# Mutating an antibody Fv against a Micrococcales head-tail adaptor protein

The target is a head-tail adaptor protein from Micrococcales, or possibly one domain of it: MAGEIVVRLRDVATGVDPYGNPVETTTETAIPGAFFAPEQASRESTEVGRESVTIKPSLYFPKSWPDITARDRVRVRGREYAVDGEPADWRSPWGSSLGGLVVTLQRVEG

The starting binder is an antibody Fv: VH: EVQLVESGGGLVQPGGSLRLSCAASGFTYDLYGESWVRQAPGKGLEWVSLIEVDGSTTYADSVKGRFIISRDNSKNTLYLQMNSLRAEDTAVYYCARLDILEDRLVWGQGTTVTVSS VL: DIQLTQSPSFLSASVGDRVTITCRASQGIGDYLAWYQQKPGKAPKLLIYGASNLASGVPSRFSGSGSGTEFKLTISSLQPEDFATYYCQQVDSGDKLTFGQGTRLEIK

The two are predicted to dock like this:
């Protein structure tokens, strides 16, 4: 299975305005090879008839560690998400080549 | 809850073929690696084959060229096509799934393959 | 190909004992070593990965150590449910997996 392309959104300083204040521009970088797990509802069986719990969306990049940080946002399938915490270097009992980067996401209210 | 169930084992003559299936249920995510591991009667564990999340495959030297691992994501089922079977392939065959996002390794109950004249 | 040799192959011990099982690799494998527990008639269960990381749901009496060519699994206070066969498992640079021959731990 080939992964999909996602877009990293990163704010960078590009100069100053006439008053010396920093100006930021959002850069967009295409990152290939992502495997996306969408947001899902799940039902906990701790109580009879209890409501579902929302499972956060995630990206996985097998065998690659793209430059994505906790300060970035990511567009996946046309929807923007914030990176939720530091991306994690995932380890596998079946080998380092099965490792990769796990990026937990959260919705951006907008 | 999460479950893997193997099927397709049986008695087969040397040189024959079998196809094992491993049906998965109850998993929340579709990001996983999968493996077949076998155990001959009274013997230790022997790894057979691995299929990774990106679809890449690896095989133990003892089965390479004879066995084919594959999966059908629409049926949530892992397969092992076993060709040119030999007596030394007699074993219980376990499937296993490593769920990447939950960091959890789940095993099936095993299915028995006996290769005998 | 990398061979894993476990010692001892068989161990008899009492509830409450501290036991140590050794796994030796024929060449260096960094910390890419896992330990599994298997009871008769059951599938294996992951205990330790990355030489020393305890898998989810595994009691803290289990611990792993080592790197390179020599690795150890330690059970600090043996419980009745710990009588089983234990396997180490490695993965090489070609993503081929091998298991050790196993160590059977029985009640004395």
């Amino acid at each position: 299975m080939a992964g999909e392309i996602v877009v990293r959104l990163r704010d960078v300083a590009t100069g100053v305005d006439p008053y010396g204040n920093p100006v930021e521009t959002t850069t967009e970088t295409a990152i290939p090879g992502a495997f996306f797990a969408p947001e899902q509802a799940s039902r906990e069986s701790t109580e009879v008839g209890r409501e579902s719990v929302t499972i956060k969306p995630s990206l996985y990049f097998p065998k690659s560690w793209p430059d994505i940080t906790a300060r970035d946002r990511v567009r996946v399938r046309g929807r923007e998400y914030a990176v939720d915490g530091e991306p994690a270097d995932w380890r596998s009992p079946w080998g380092s080549s099965l490792g990769g980067l796990v990026v937990t996401l959260q919705r951006v209210e907008g | 809850e999460v479950q893997l169930v193997e099927s397709g084992g049986g008695l087969v003559q040397p040189g024959g073929s079998l196809r094992l299936s491993c049906a998965a249920s109850g998993f929340t995510y579709d990001l996983y690696g999968e493996s077949w591991v076998r155990q001959a009667p009274g013997k230790g564990l022997e790894w057979v084959s691995l299929i990774e999340v990106d679809g890449s495959t690896t095989y133990a030297d003892s089965v390479k060229g004879r066995f084919i691992i594959s999966r059908d994501n629409s049926k949530n089922t892992l397969y092992l096509q076993m060709n040119s079977l030999r007596a030394e392939d007699t074993a219980v065959y376990y499937c296993a799934r490593l769920d990447i996002l939950e960091d959890r390794l789940v095993w099936g109950q095993g299915t028995t393959v006996t290769v005998s004249s | 190909d990398i061979q894993l040799t476990q010692s001892p192959s068989f161990l008899s011990a009492s509830v409450g004992d501290r036991v140590t099982i050794t796994c030796r690799a024929s060449q260096g494998i960094g910390d890419y070593l896992a330990w599994y527990q298997q009871k008769p008639g059951k599938a294996p269960k992951l205990l330790i990965y990355g030489a020393s990381n305890l898998a989810s749901g595994v009691p803290s009496r289990f611990s792993g150590s080592g790197s390179g060519t020599e690795f150890k699994l330690t059970i600090s206070s043996l419980q009745p449910e710990d009588f089983a066969t234990y396997y180490c498992q490695q993965v090489d640079s070609g993503d081929k997996l091998t298991f050790g021959q196993g160590t059977r731990l029985e009640i004395k």

Binder residues carry HC for the heavy chain or LC for the light chain, and all others belong to the target. Numbering runs sequentially along each chain, without an antibody numbering scheme.

The site has two parts. Target strands present Phe35, Ala37, Ser58, Tyr60 and Trp90 to the HC loops, with Lys63 nearby. A target loop from Ser92 to Leu98 meets both chains and places Trp94 between them.

Each trial mutates the baseline, meaning the best design so far. All structures and binding effects are computed estimates that experiments would have to confirm.

## Trial 1: HC Gly55Trp + HC Leu98Pro

With HC Gly55Trp + HC Leu98Pro, predicted binding gets far worse. In the baseline, HC Leu98 lies against Trp90, Pro93 and Trp94, while HC Gly55 only grazes Met1. Proline may disrupt that hydrophobic packing, but the variant cannot be placed reliably on the target, and either mutation could be responsible.

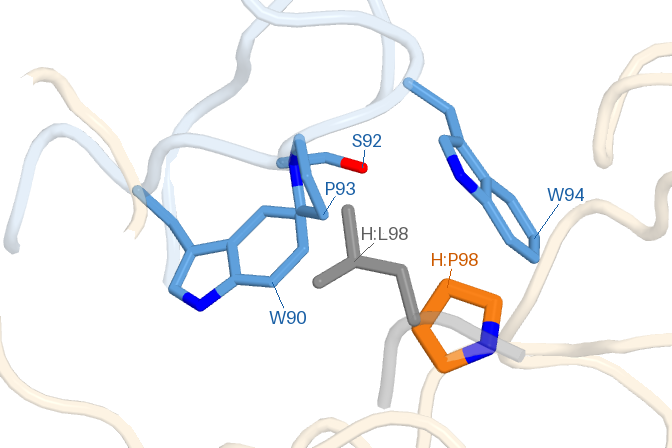
HC Leu98Pro beside target Trp90, Pro93 and Trp94, with the old side chain gray, the new one orange and target residues blue. In every panel, a dashed line is a polar contact in that particular model; the text counts only contacts that most of the models share.

## Trial 2: HC Ser56Glu + LC Tyr32Leu

Relative to the baseline, this pair makes an about equivalent predicted binder. HC Glu56 forms a salt bridge with Lys63, which serine hardly reached. LC Leu32 rests against Ser96 and Ser97, where tyrosine had no consistent contact. New contacts do not guarantee a gain, and neither mutation is kept.

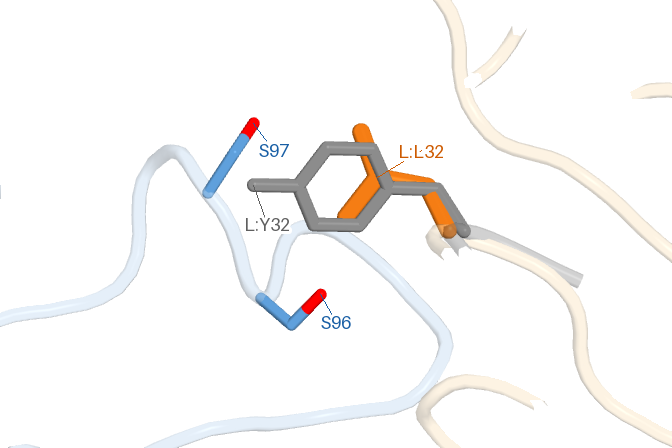
LC Tyr32Leu beside target Ser96 and Ser97.

## Trial 3: HC Val53Ile + HC Asp103Ser

Grafting these mutations onto the baseline loosens its predicted grip. HC Val53 sits against Phe35, Tyr60 and Pro62, while HC Asp103 skims Trp90 and Arg91. Isoleucine might crowd the first patch, but the variant's placement is too uncertain to tell. The baseline stands.

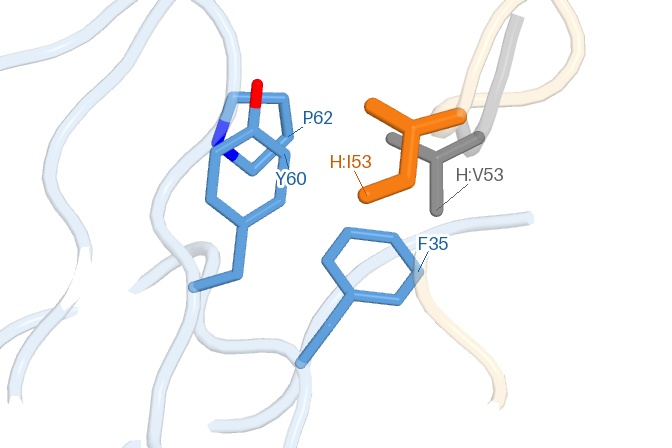
HC Val53Ile, overlaid on the earlier design's pose, with target Phe35, Tyr60 and Pro62.

## Trial 4: HC Leu101Tyr

When it comes to HC Leu101Tyr, modelled binding gets worse. Leucine touches Ser58, whereas tyrosine lies against Ala37 and Tyr60 and hydrogen-bonds to the Phe35 backbone. HC Tyr29 also picks up Gln40. These gains do not explain the decline, though leucine may simply fit better beside Ser58. Leucine stays.

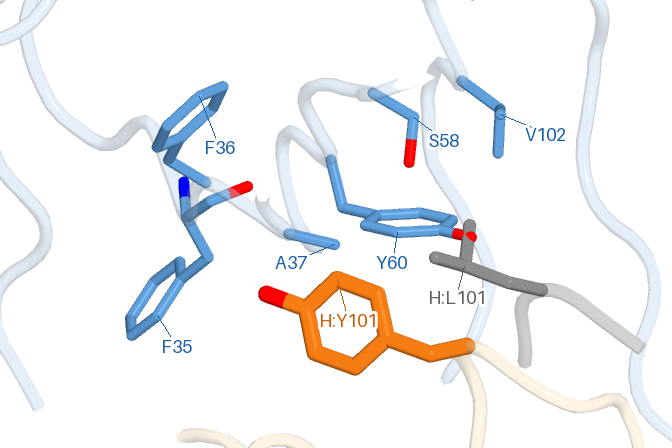
HC Leu101Tyr among target Phe35, Ala37, Ser58 and Tyr60.

## Trial 5: HC Tyr29His + HC Ser56Asp + HC Asp103Thr

Compared with the baseline, this trio makes a better predicted binder, which becomes the new baseline. HC residue 29 moves its contact from Ile55 to Ala37. Two marginal contacts become specific: HC Asp56 forms a salt bridge with Lys63, and HC Thr103 hydrogen-bonds to Trp90. HC Asp54 also reaches Pro62.

No mutation can be credited alone, and a similar salt bridge brought no net gain in trial 2.

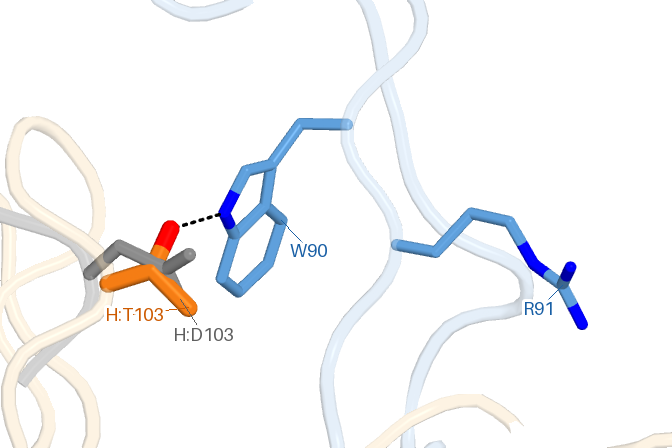
HC Asp103Thr beside target Trp90 and Arg91.

## Trial 6: HC Gly26Pro + HC Val53Phe + LC Asp95Glu

Adding these mutations greatly loosens the computed grip, and they are dropped. HC Phe53 keeps valine's contacts with Phe35 and Tyr60 and adds Pro62, but HC Asp54 loses Phe35 and Pro62, and HC Leu31 loses Ala37. The larger ring may displace its neighbours.

HC residue 26 has no lasting target contact in either form, though proline could strain its loop. LC residue 95 remains marginal near Gly95.

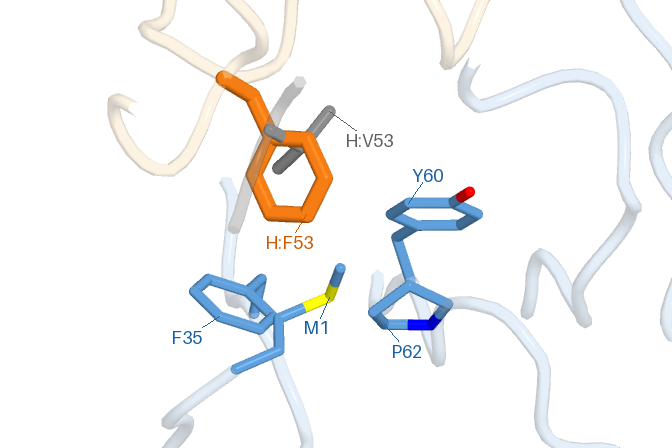
HC Val53Phe among target Phe35, Tyr60 and Pro62.

## Trial 7: HC Gly33Tyr

With HC Gly33Tyr, predicted binding gets better, and the mutation is carried forward. Glycine only brushes Trp94. Tyrosine nestles against target Tyr60, Trp90, Trp94 and Leu98 and hydrogen-bonds to Tyr60, probably filling a hydrophobic gap between the strands and the loop.

Elsewhere, LC Asp92 gains a backbone hydrogen bond with Ser97, LC Asp95 replaces HC Asp56 as a salt-bridge partner of Lys63, and HC Asp54 loses Pro62.

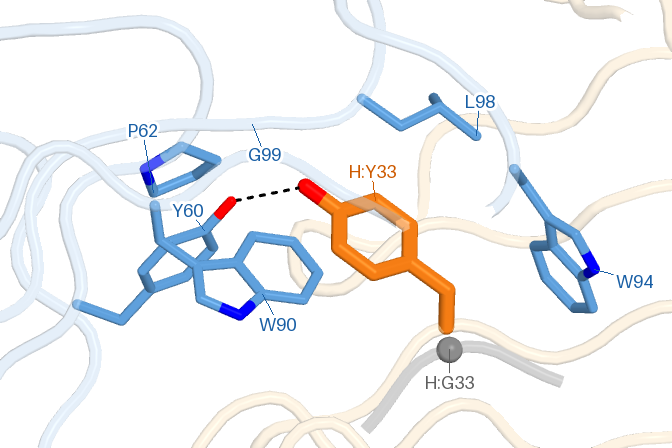
HC Gly33Tyr among target Tyr60, Trp90, Trp94 and Leu98.

## Trial 8: HC Glu34Val + LC Tyr32Asp

Relative to the baseline, this pair makes a better modelled binder, and both mutations are kept. LC Tyr32 had come to touch Arg91 and Ser96, hydrogen-bonding to the former. LC Asp32 instead sits against Gly95 and Ser96 and hydrogen-bonds to the serine's backbone and side chain, natural partners for a carboxylate.

HC residue 34 only grazes Trp94 before and after, and HC Tyr33 loses its Trp94 contact. Valine might help by removing a poorly placed charge, but the two mutations' effects cannot be separated.

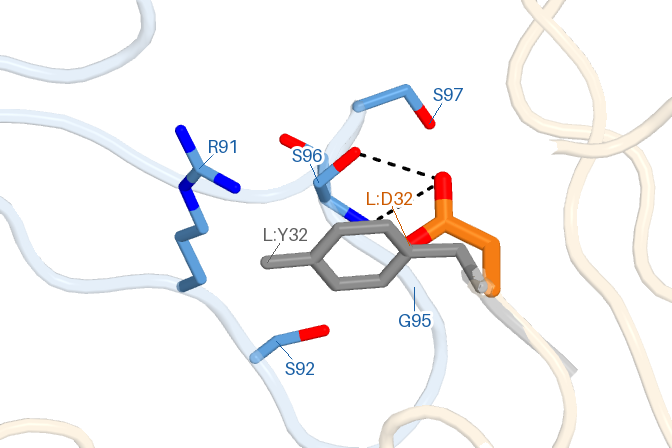
LC Tyr32Asp beside target Arg91, Gly95 and Ser96.

## Trial 9: HC Tyr33Trp + HC Asp54Val + LC Tyr49Ile

Grafting this set onto the baseline sharply weakens its predicted grip. HC Trp33 touches target Trp94 and Leu98 but gives up tyrosine's hold on Tyr60 and Trp90, perhaps because it is too bulky. HC Val54 keeps Phe35 and adds Pro62, and LC Ile49 still meets Pro93.

Other contacts with Ser92, Pro93 and Ser97 disappear. New salt bridges from LC Asp31 and LC Asp32 to Arg91 do not rescue the variant, and the baseline stands.

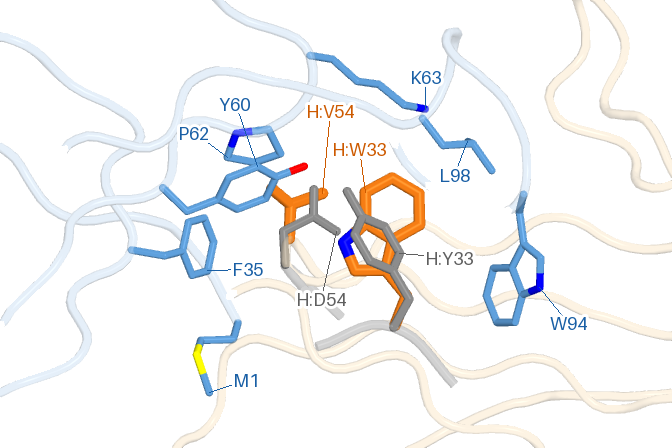
HC Tyr33Trp + HC Asp54Val with target Phe35, Tyr60, Pro62, Trp94 and Leu98.

## Trial 10: HC Ser35Ala + HC Gly55Leu + HC Ile100Asn

With these mutations, computed binding gets far worse, and none is kept. The contacts explain little. HC Ala35 still meets Trp94, and HC Asn100 retains Tyr60, Trp90 and the backbone hydrogen bond. HC Leu55 loses a faint touch on Met1, HC Leu98 loses Ser92, and HC His29 regains Ala37.

Burying a polar amide between aromatic rings may be costly, or the turn around HC residue 55 may need glycine's flexibility.

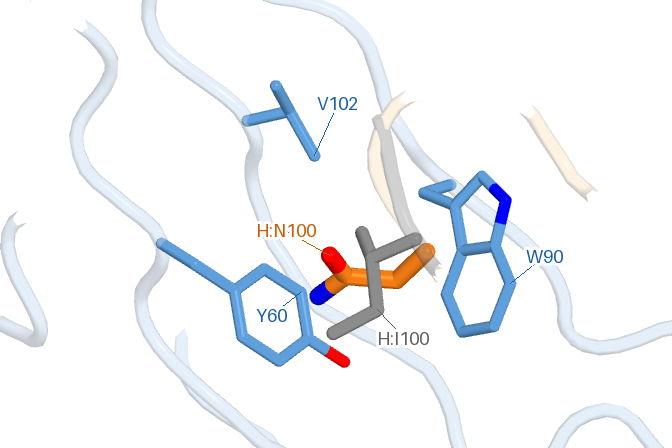
HC Ile100Asn beside target Tyr60, Trp90 and Val102.

## Trial 11: HC Tyr33Leu + LC Asp95Pro

Set against the baseline, this pair makes a roughly equivalent predicted binder and is not adopted. HC Leu33 keeps target Trp90 and Leu98 but loses Tyr60. LC Pro95 keeps target Leu98 but forfeits the Lys63 salt bridge and Ser97 hydrogen bond.

Those polar links may be dispensable, or offset by new contacts: HC Leu31 reaches Tyr60, HC Phe27 meets Ala41, and HC Thr28 makes a backbone hydrogen bond with Gln40.

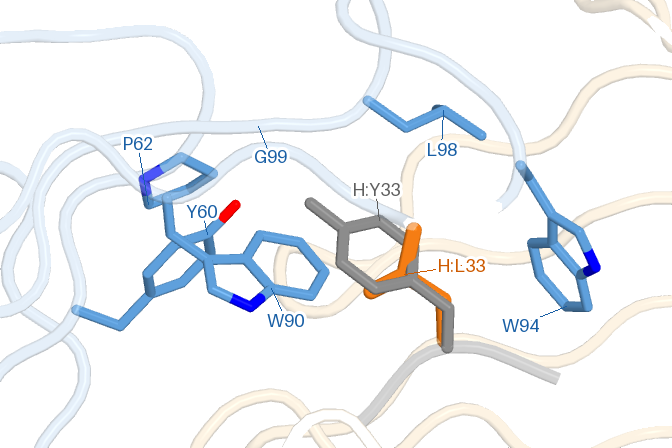
HC Tyr33Leu among target Tyr60, Trp90 and Leu98.

## Trial 12: HC Asp99Pro

Introducing HC Asp99Pro loosens the modelled grip, so aspartate stays. Neither residue does more than skim Trp90, but the neighbours change. HC Ile100 and HC Thr103 lose their hydrogen bonds to Trp90, and HC Leu101 leaves Ser58. Proline restricts the backbone and probably reshapes this loop, outweighing gains elsewhere at target Ile55, Trp94 and Leu98.

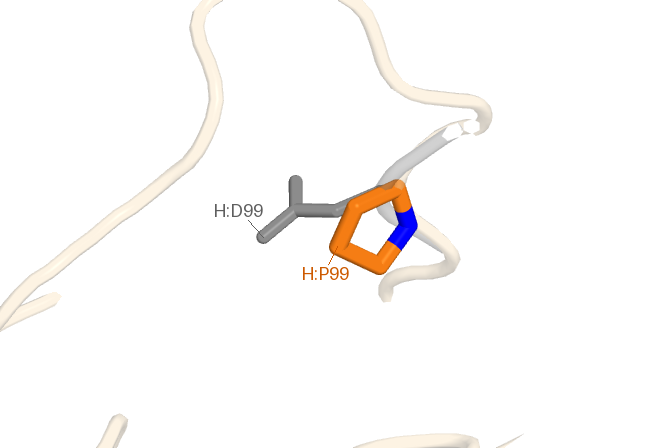
HC Asp99Pro, with no target residue near enough to draw.

## Trial 13: HC Leu31Tyr

When it comes to HC Leu31Tyr, predicted binding gets worse. Tyrosine preserves leucine's contacts with Phe35 and Ala37, adds Phe36 and hydrogen-bonds to Ser58. Meanwhile HC Leu101 loses Ser58, echoing trial 4. The ring may be competing with a useful neighbour, and the baseline keeps leucine.

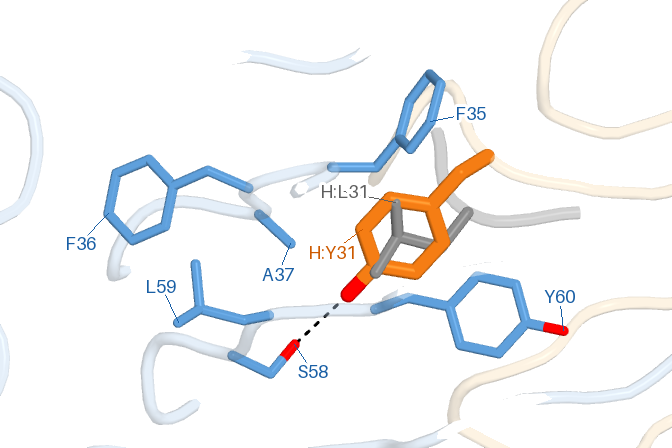
HC Leu31Tyr beside target Phe35, Phe36, Ala37 and Ser58.

## Trial 14: LC Asp95Glu

Relative to the baseline, LC Asp95Glu makes a binder of about equal expected strength and is not retained. Glutamate keeps the Lys63 salt bridge and the contact with target Leu98, but drops the Ser97 hydrogen bond. LC Asp31 and LC Asp32 gain salt bridges to Arg91. This tolerance suggests that the HC mutations drove the loss in trial 6, although the baseline differed then.

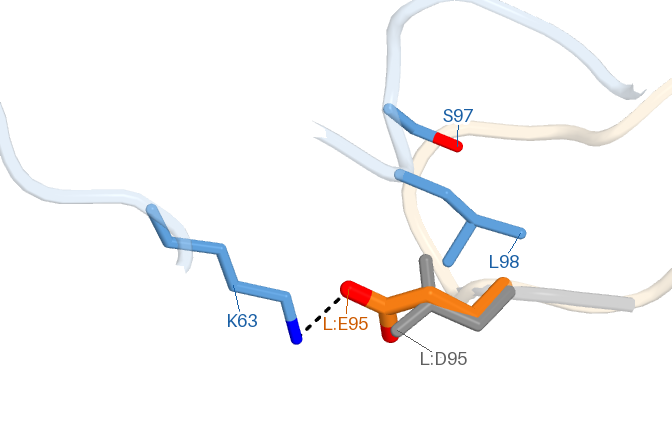
LC Asp95Glu beside target Lys63, Ser97 and Leu98.

## Trial 15: HC Leu31Arg + HC Glu52Asp + HC Asp54Asn

Grafting this trio onto the baseline greatly loosens its predicted grip, and it is discarded. HC Arg31 keeps Phe35 but loses Ala37, HC Asp52 preserves the Lys63 salt bridge, and HC Asn54 shifts from Phe35 to Ala2. Despite some gains nearby, other residues lose packing against Ser58, Tyr60 and Ser92. A long, charged side chain on a hydrophobic patch is a plausible cause, though it is not tested alone.

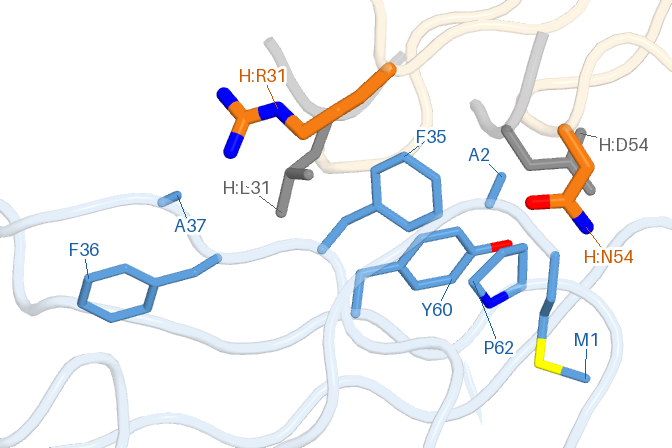
HC Leu31Arg + HC Asp54Asn with target Ala2, Phe35, Ala37 and Tyr60.

## Trial 16: HC Tyr33Arg + LC Asp95Trp

With this pair, modelled binding gets far worse, and the baseline stands. HC Arg33 touches target Leu98 and hydrogen-bonds to its backbone, but abandons Tyr60 and Trp90. LC Trp95 lies against target Lys63 and Leu98 without aspartate's polar links, and HC Glu52 also loses its salt bridge. Charge in the hydrophobic gap and the loss of acidic partners for Lys63 could both contribute.

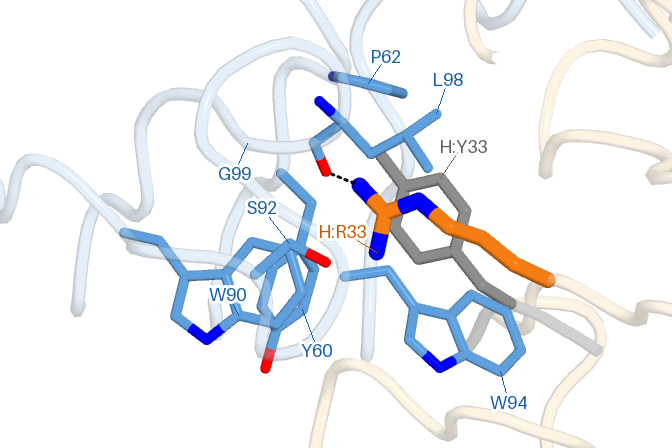
HC Tyr33Arg among target Tyr60, Trp90 and Leu98.

## The final design and what the target wants

The best design is the baseline from trial 8, carrying HC Tyr29His + HC Gly33Tyr + HC Glu34Val + HC Ser56Asp + HC Asp103Thr + LC Tyr32Asp. It is predicted to bind far better than the start, and its interface is modelled with confidence.

Its sequence is: VH: EVQLVESGGGLVQPGGSLRLSCAASGFTHDLYYVSWVRQAPGKGLEWVSLIEVDGDTTYADSVKGRFIISRDNSKNTLYLQMNSLRAEDTAVYYCARLDILETRLVWGQGTTVTVSS VL: DIQLTQSPSFLSASVGDRVTITCRASQGIGDDLAWYQQKPGKAPKLLIYGASNLASGVPSRFSGSGSGTEFKLTISSLQPEDFATYYCQQVDSGDKLTFGQGTRLEIK

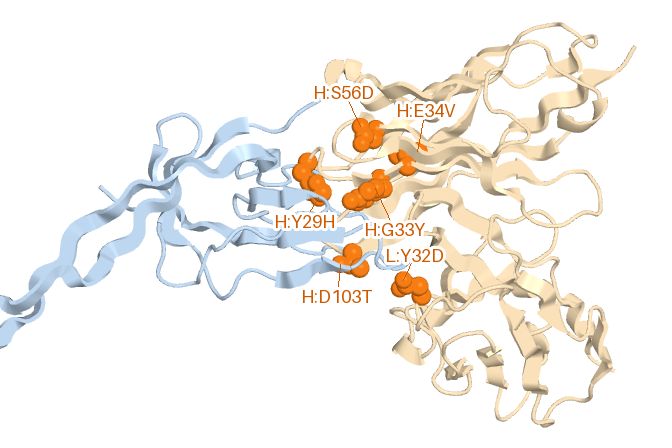
The final complex, with the target pale blue, the binder pale orange and side chains that differ from the start as orange spheres.

The predictions favor a largely hydrophobic core. Trp94 is enclosed by residues including HC Leu50, HC Leu98, HC Leu105, LC Val91 and LC Leu97, with a hydrogen bond from LC Tyr36. HC Ile100 and HC Tyr33 cover Tyr60 and Trp90. That tyrosine is the only gain isolated to one mutation. Leucine appears tolerable in its place, whereas tryptophan and arginine occur only in much poorer combinations.

Over Phe35, Ala37 and Ser58, the predictions favor modest aliphatic side chains: HC Leu31, HC Val53 and HC Leu101. Around the core, the favored design places polar partners, with LC Asp32 at Ser96, HC Thr103 at Trp90 and HC Glu52 at Lys63. LC Asp95 also pairs with Lys63 but seems more replaceable.

The predictions argue against aromatic rings at those aliphatic positions and against proline in the HC loop that holds Trp90. Less certainly, they discourage charged or amide side chains in the core and bulky replacements for HC Gly55. A side chain that adds contacts of its own can still lower predicted affinity, so check what its neighbours lose.